Researcher: The target is an Mlr4354 like protein from an unclassified Sphingomonas. What surface does our 89-residue helical minibinder cover?

The target sequence: MRRPAILTTMMLAPCLIAASGPQSIGQFGRWGAFRAADGASCYAIAQPSRSGREDGAYLTISSWPARRLVRQIHVRFRGVPADGAVLSIGERRFPLATNSADGWPASPADGRRIARLVREGGTLRITARIGGRRISDTYALAGAPSAIDAADLACLRER

The starting binder: NKQKELRKFRESMLRRFRPFLEALEEAEEEGEDGEDERKAILKKFVSSKEFKQAKKEFEDLLKKNFDPNDPLVKNIRELFDNLEEAAKQ

Structure prediction before any mutation:
């Protein structure tokens, strides 16, 4: 005589469908600020301003309180870049480490420099070779300092 | 209009808070070695004239018949609440 194993399905918290994604903190020009859906991070995000405004490309600057990480830079390319992806702000150029369609500063020191330059405003440019084409995605930095600050404040209450 | 006023206030508040946020970032870069400094910066800022003035301006702005349930009002209030709660740690 065997009892069926009763998988007590945890009573699903009511499907709060309206809250199934990241929580918006605010919009600052072309920059949005969000708390991640899993609560692990807060971030500022923008899409490219023009040309290469393909779906899927974006730039984030995030904080991860439990990991004690701030101002982490992440680039999502619109495709898989060949070697030599670069982030530029003004005359400053920073090589990106890449994996698939994702990129990051090549070192923590570069990440800190980029984060400081973003607060100075202007334009950030991502250049890469994707599908045999040289791609240049431009991000306006107006609003980025405010979006970053709003995201940082949203995650401020931590352990 | 009232939405535009709230957005202008938020932008102004964040701009005025930026030096504090930059100081906080510098302390965070020191990891656990910077934890005491981080807490001191938070407590000093929440007690500061700058913070108190911004909070008073927000409360005065709300007296102009803003909906307290407006998402933008809630977002701005959350920013003040987060600072005050963080300073209690």
């Amino acid at each position: 005589m065997r009892r069926p194993a009763i998988l007590t399905t945890m009573m699903l918290a009511p499907c709060l469908i309206a809250a199934s994604g990241p929580q918006s903190i605010g919009q600052f020009g072309r920059w949005g600020a969000f708390r991640a859906a899993d609560g692990a991070s807060c971030y500022a995000i923008a899409q490219p301003s023009r040309s290469g405004r393909e779906d899927g490309a974006y730039l984030t600057i995030s904080s991860w309180p439990a990991r004690r990480l701030v101002r982490q830079i992440h680039v999502r390319f619109r495709g898989v870049p060949a070697d030599g992806a670069v982030l530029s702000i003004g005359e400053r150029r920073f090589p990106l480490a890449t994996n698939s369609a994702d990129g990051w500063p090549a070192s923590p020191a570069d990440g800190r420099r980029i984060a400081r330059l973003v607060r100075e405003g202007g334009t950030l440019r991502i250049t890469a070779r994707i599908g045999g084409r040289r791609i240049s995605d431009t991000y306006a930095l107006a609003g980025a300092p405010s979006a970053i600050d709003a995201a940082d404040l949203a995650c401020l209450r931590e352990r | 209009n009232k939405q535009k006023e709230l957005r202008k206030f938020r932008e102004s508040m964040l701009r005025r808070f930026r030096p504090f946020l930059e100081a906080l970032e510098e302390a965070e870069e020191e990891g656990e070695d910077g934890e005491d400094e981080r807490k001191a910066i938070l407590k000093k800022f929440v007690s500061s004239k700058e913070f108190k003035q911004a909070k008073k301006e927000f409360e005065d702005l709300l007296k102009k018949n803003f909906d307290p349930n407006d998402p933008l009002v809630k977002n701005i209030r959350e920013l003040f609440d987060n600072l005050e709660e963080a300073a209690k740690q």

Modeller: It covers a helix bearing the target's D149 and L153, strand residues including I25 and F28, and loops carrying R68, R71 and R157. The binder meets these with helices 1, 2 and 4. Every structure and binding effect here comes from computation, not measurement.

Researcher: What happens to binding in the binder mutant with L21->E and E29->P?

Modeller: It likely drops sharply. In helix 1, L21 lies against the target's D149 and L153, while E29 pairs with its R116. The mutant docks differently, with E21 reaching the target's R157 and P29 bonding to the backbone of its G29. A carboxylate near D149 or a helix-straining proline could be responsible. The starting design remains the incumbent, our best so far.

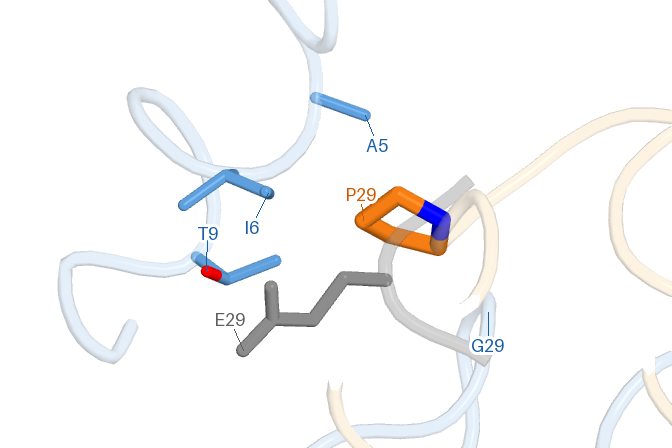
E29->P near the target's T9 and G29, with the old binder laid onto the new pose; old side chains are gray, new ones orange and target residues blue. Dashes in these pictures mark polar contacts in a single prediction; a bond that most other predictions lack is treated as absent in the text.

Researcher: In what direction, if any, would L14->K, L21->F and L79->I move binding?

Modeller: Steeply downward, by prediction, so we keep the incumbent. These leucines cover the target's F28, S146, D149 and L153, and the mutant has no reliable placement. Burying a charge beside F28 may be costly, but the two shape changes could also matter.

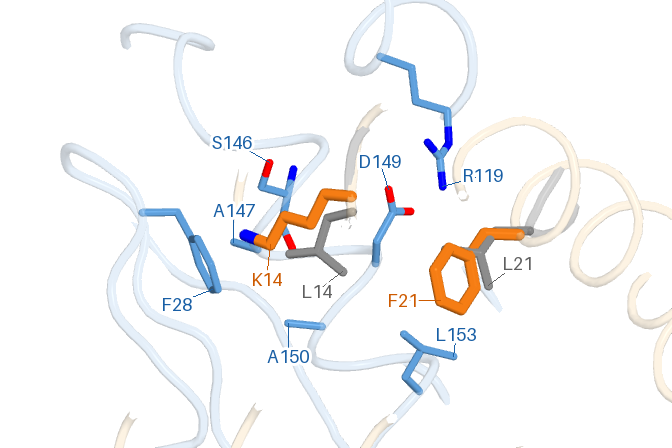
L14->K and L21->F near the target's F28, D149 and L153, with the mutant laid onto the earlier pose.

Researcher: Does binding get worse or better with N75->S?

Modeller: Most likely neither. Asparagine and serine at this helix 4 position both hydrogen-bond to the backbone of the target's I25, so the shorter side chain seems to do the same job. The incumbent stays.

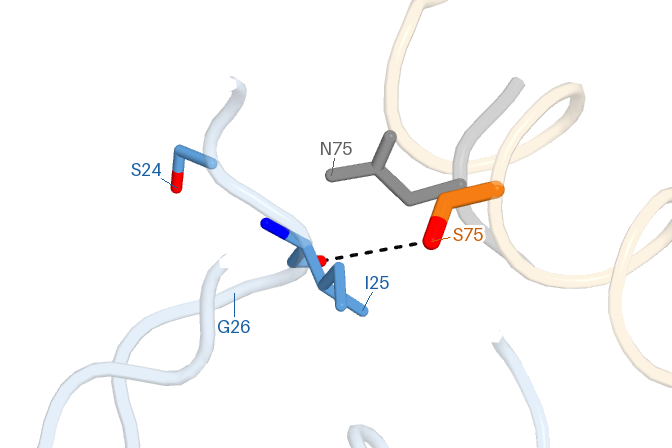
N75->S beside the target's S24, I25 and G26.

Researcher: Determine whether binding rises after E35->D.

Modeller: Yes, it is predicted to rise. In helix 2, glutamate forms a salt bridge with the target's R68, whereas aspartate engages both R68 and R159. The shorter acid may hold its charge in a better spot between these loop arginines. The binder's N82 also gains a hydrogen bond to the target's R157. This mutant becomes the incumbent.

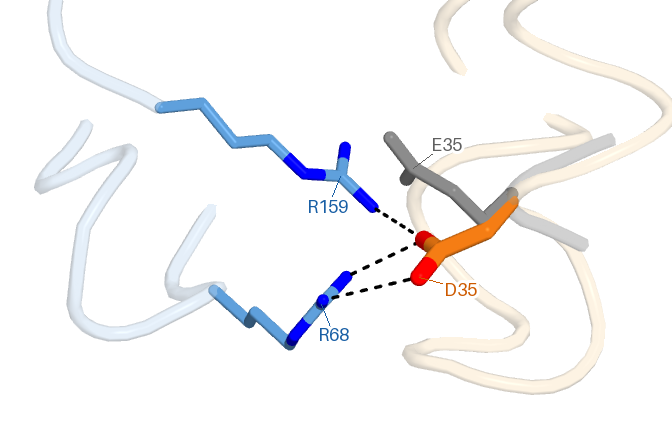
E35->D with the target's R68 and R159.

Researcher: What happens with R18->Q and N82->T?

Modeller: Binding likely falls a long way, and no dependable pose emerges. In the incumbent, which we keep, R18 pairs with the target's D149, and N82 hydrogen-bonds to its R157 and the backbone of L153 and A154. Glutamine lacks the charge and threonine may lack the reach, but the effects cannot be separated.

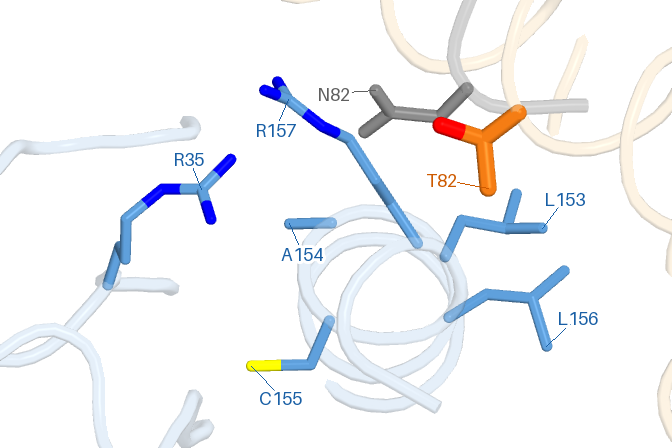
N82->T near the target's L153, A154 and R157.

Researcher: Which way would E22->F, E25->Y and D81->Y move binding?

Modeller: It is expected to stay put, as does the incumbent. Binder position 25 gives up salt bridges to the target's R71 and R119, but tyrosine rests against both and hydrogen-bonds to D149 and D152, perhaps an even trade. Positions 22 and 81 have little contact before or after.

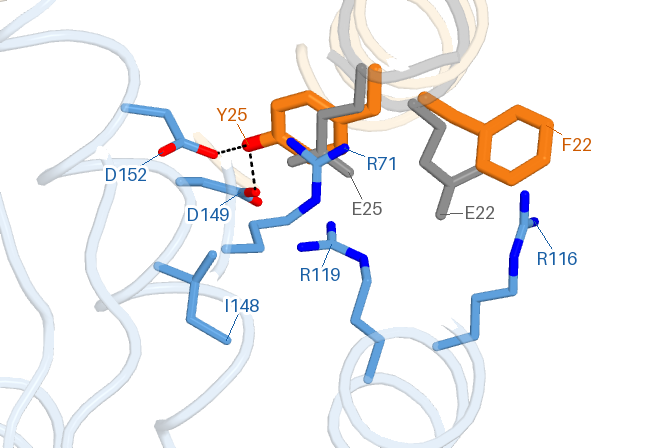
E25->Y and E22->F among the target's R71, R116, R119, D149 and D152.

Researcher: Is binding worse or better with E28->D and D35->P?

Modeller: Much worse, most likely. The binder's acid at 28 switches from the target's R159 to R71. Proline at 35 still touches the target's R68 but cannot form aspartate's salt bridges, and it may distort helix 2. I suspect the proline, though it isn't isolated. Neither change is kept.

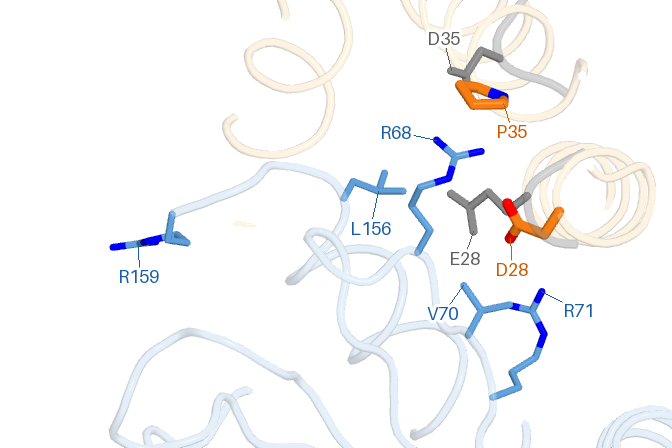
E28->D and D35->P near the target's R68, V70, R71 and R159.

Researcher: Does binding rise after E22->T and R38->W?

Modeller: No, it is modelled as flat. In helix 2, tryptophan lies against the target's L156 and R159, removing arginine's like-charge encounter with R159 but also its hydrogen bond to the L156 backbone. Those effects may cancel. Position 22 loses only a faint contact. The incumbent holds.

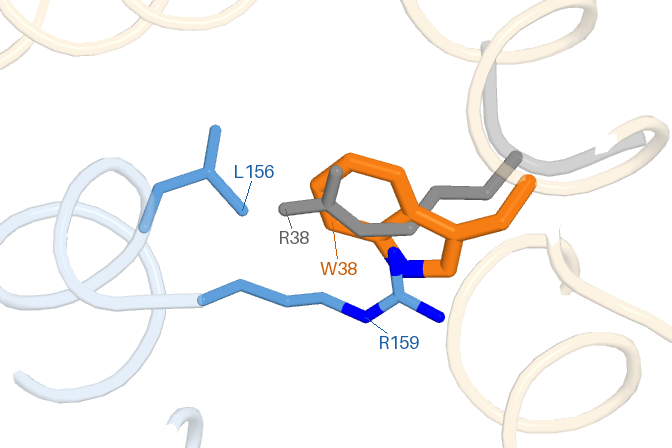
R38->W beside the target's L156 and R159.

Researcher: What happens to binding with R10->Y?

Modeller: It likely goes up. Both residues, in helix 1, hydrogen-bond to the backbone of the target's I25 and touch F28, but an aromatic ring may fit that phenylalanine better. Elsewhere, the binder's E28, D35 and R38 gain interactions with the target's R157, while E11 and N82 lose hydrogen bonds, so the benefit may not be purely local. Y10 joins the incumbent.

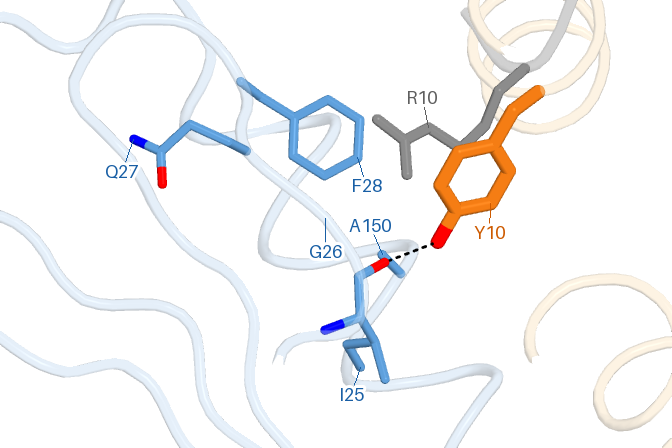
R10->Y near the target's I25, Q27 and F28.

Researcher: Where would R18->M, E25->Q and E78->K take binding?

Modeller: Far downward, according to the prediction, with no trustworthy pose. The changes remove charges that pair binder R18 with the target's D149, E25 with its R71 and R119, and E78 with its R35. K78 might also repel R35. No single change can be blamed, and the incumbent stays.

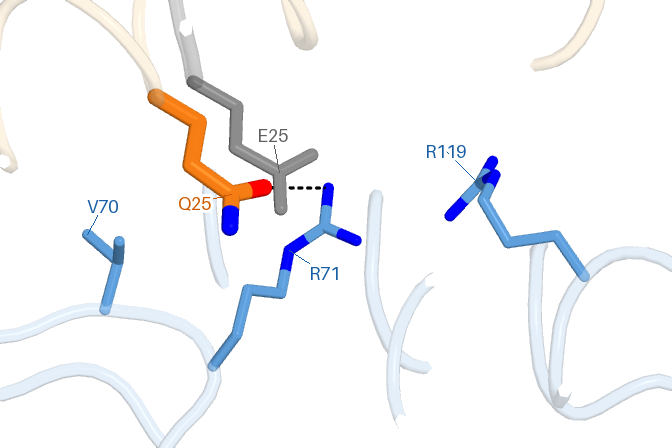
E25->Q near the target's V70, R71 and R119.

Researcher: Does binding get worse or better with L24->K, E32->D and E85->L?

Modeller: Worse, most likely. All three start at the fringe of the interface. K24 now leans on the target's L156, D32 pairs with its R68, and L85 makes no lasting contact. The binder's D35 and R38 lose interactions with the target's R157, which may outweigh the gains. We keep the incumbent.

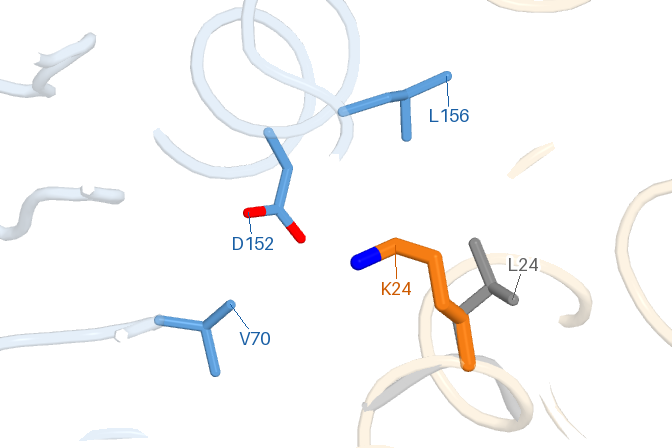
L24->K near the target's V70, D152 and L156.

Researcher: Determine whether binding rises after R7->Q, E32->P and N75->S.

Modeller: Yes, a rise is predicted. In helix 1, Q7 hydrogen-bonds to the backbone of the target's Q27, where arginine had no stable partner. P32 sits more closely against the target's R68 than glutamate did, and S75 keeps touching its I25. Since N75->S was neutral alone, the other changes are likelier contributors. All three enter the incumbent.

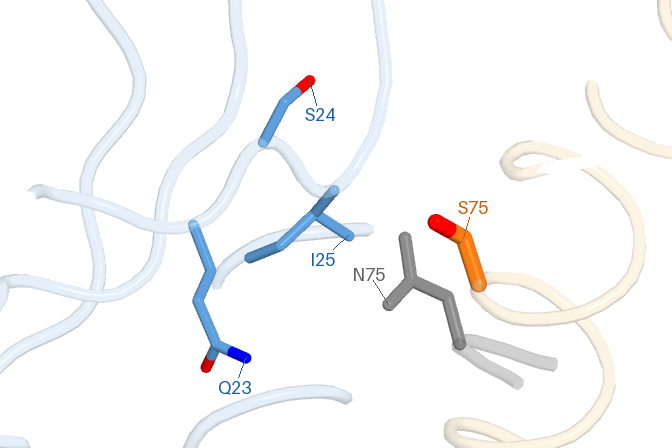
N75->S beside the target's Q23, S24 and I25.

Researcher: What happens with E30->K and P32->E?

Modeller: Binding likely stays put. Binder position 30 makes no lasting contact either way, and restoring E32 loosens the contact with the target's R68. That suggests the proline is not essential, though the incumbent retains it.

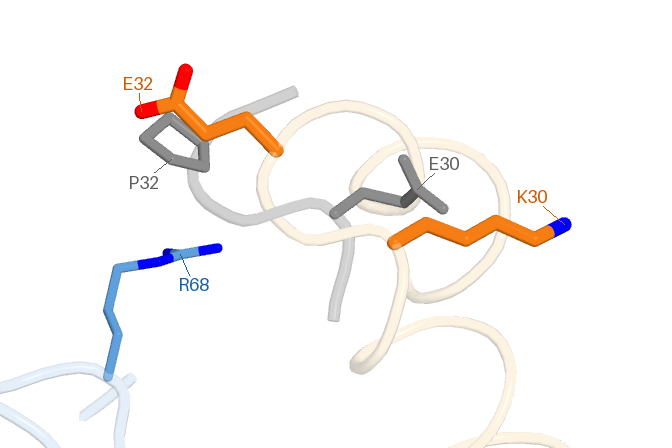
P32->E and E30->K, with the target's R68.

Researcher: In what direction would Q89->M move binding?

Modeller: In no clear direction, as modelled. The binder's last residue goes from grazing the target's R159 to resting on R157. A contact from a presumably mobile chain end may be worth little, and the incumbent is unchanged.

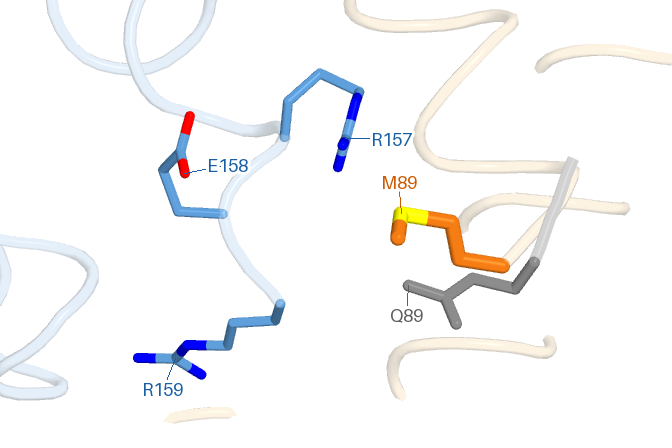
Q89->M near the target's R157, E158 and R159.

Researcher: Is binding worse or better with Y10->E, Q53->K and L79->V?

Modeller: Far worse, most likely. E10 still touches the target's F28 but loses the ring and the hydrogen bond to I25, and the binder's Q7 lets go of the target's Q27. V79 keeps the target's L153 but no longer reaches A150 or A154. Position 53, in helix 3, stays out of contact. An acid against F28 is a plausible culprit, though not isolated. The incumbent stands.

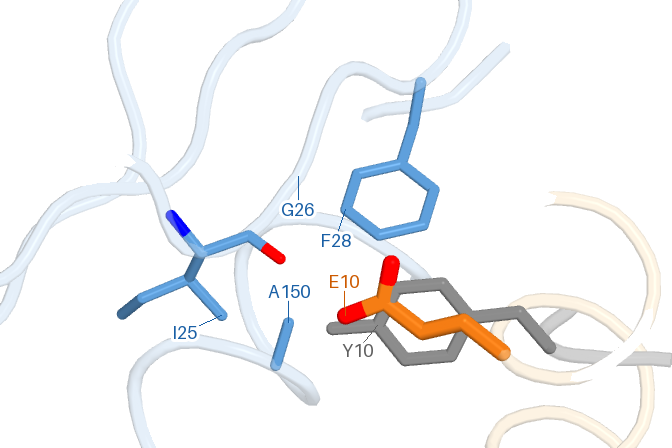
Y10->E near the target's I25, F28 and A150.

Researcher: Does binding rise after E25->T and L79->S?

Modeller: Yes, it is expected to rise. T25 replaces a salt bridge to the target's R71 with a hydrogen bond, and the binder's E22 and E28 gain salt bridges to the target's R119 and R157. S79 touches only the target's L153, as valine did, so that shrinkage alone hardly explains the previous drop. Smaller side chains may let the helices settle differently, although Y10 loses its hydrogen bond. Both changes join the incumbent, with the credit undivided.

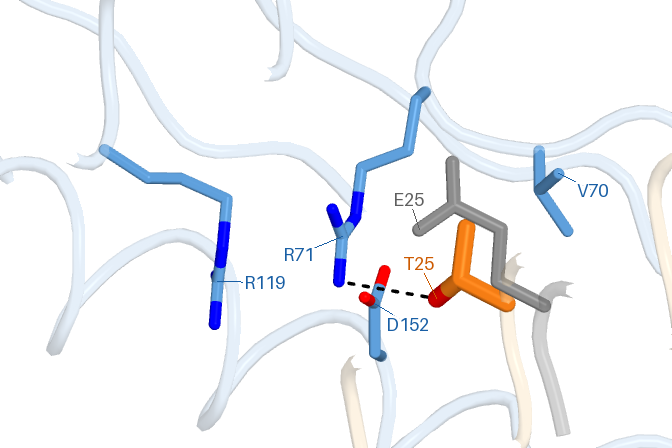
E25->T near the target's V70, R71, R119 and D152.

Researcher: What happens to binding with P68->K?

Modeller: It likely stays put. Neither residue in this binder loop makes lasting contact with the target, so the incumbent remains.

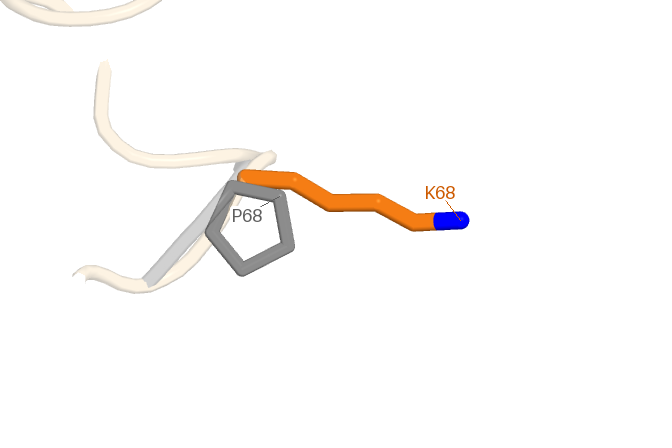
P68->K, with no target residue close enough to be drawn.

Researcher: Which design comes out best overall?

Modeller: The one carrying R7->Q, R10->Y, E25->T, E32->P, E35->D, N75->S and L79->S. It has a confidently modelled interface and is predicted to bind far better than the start.

Its sequence: NKQKELQKFYESMLRRFRPFLEALTEAEEEGPDGDDERKAILKKFVSSKEFKQAKKEFEDLLKKNFDPNDPLVKSIRESFDNLEEAAKQ

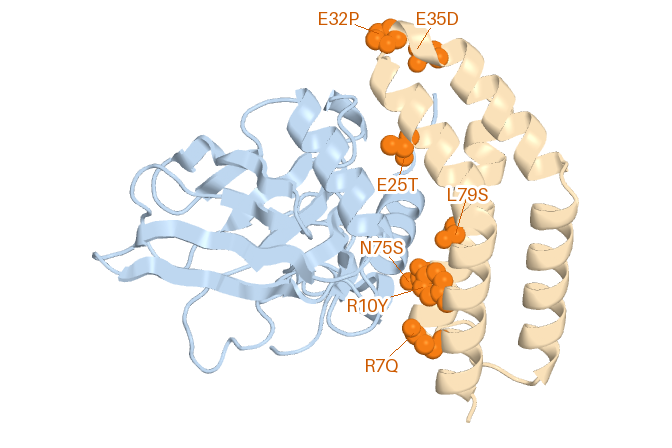
The final complex, with the target pale blue, the binder pale orange and side chains that differ from the start as orange spheres.

Researcher: So what does this target want from a binder?

Modeller: The predictions most clearly favor tyrosine at binder position 10, against the target's F28, and aspartate at 35, among its loop arginines, since each helps as a lone change. The binder's leucines at 14, 21 and 83 cover the patch from the target's F28 to L153 and L156. Polar Q7, S75 and N82 bond to exposed target backbone, T25 bonds to R71, and acids at 22, 28 and 78 meet the target's R119, R157 and R35. Binder position 79 can be small, while 30, 68 and 89 seem tolerant.

The predictions disfavor charges at binder positions 10, 14 and 21, prolines at 29 and 35, and replacing R18 or N82. Each of those warnings comes from mutants with several changes, so it is less certain than the case for Y10 and D35.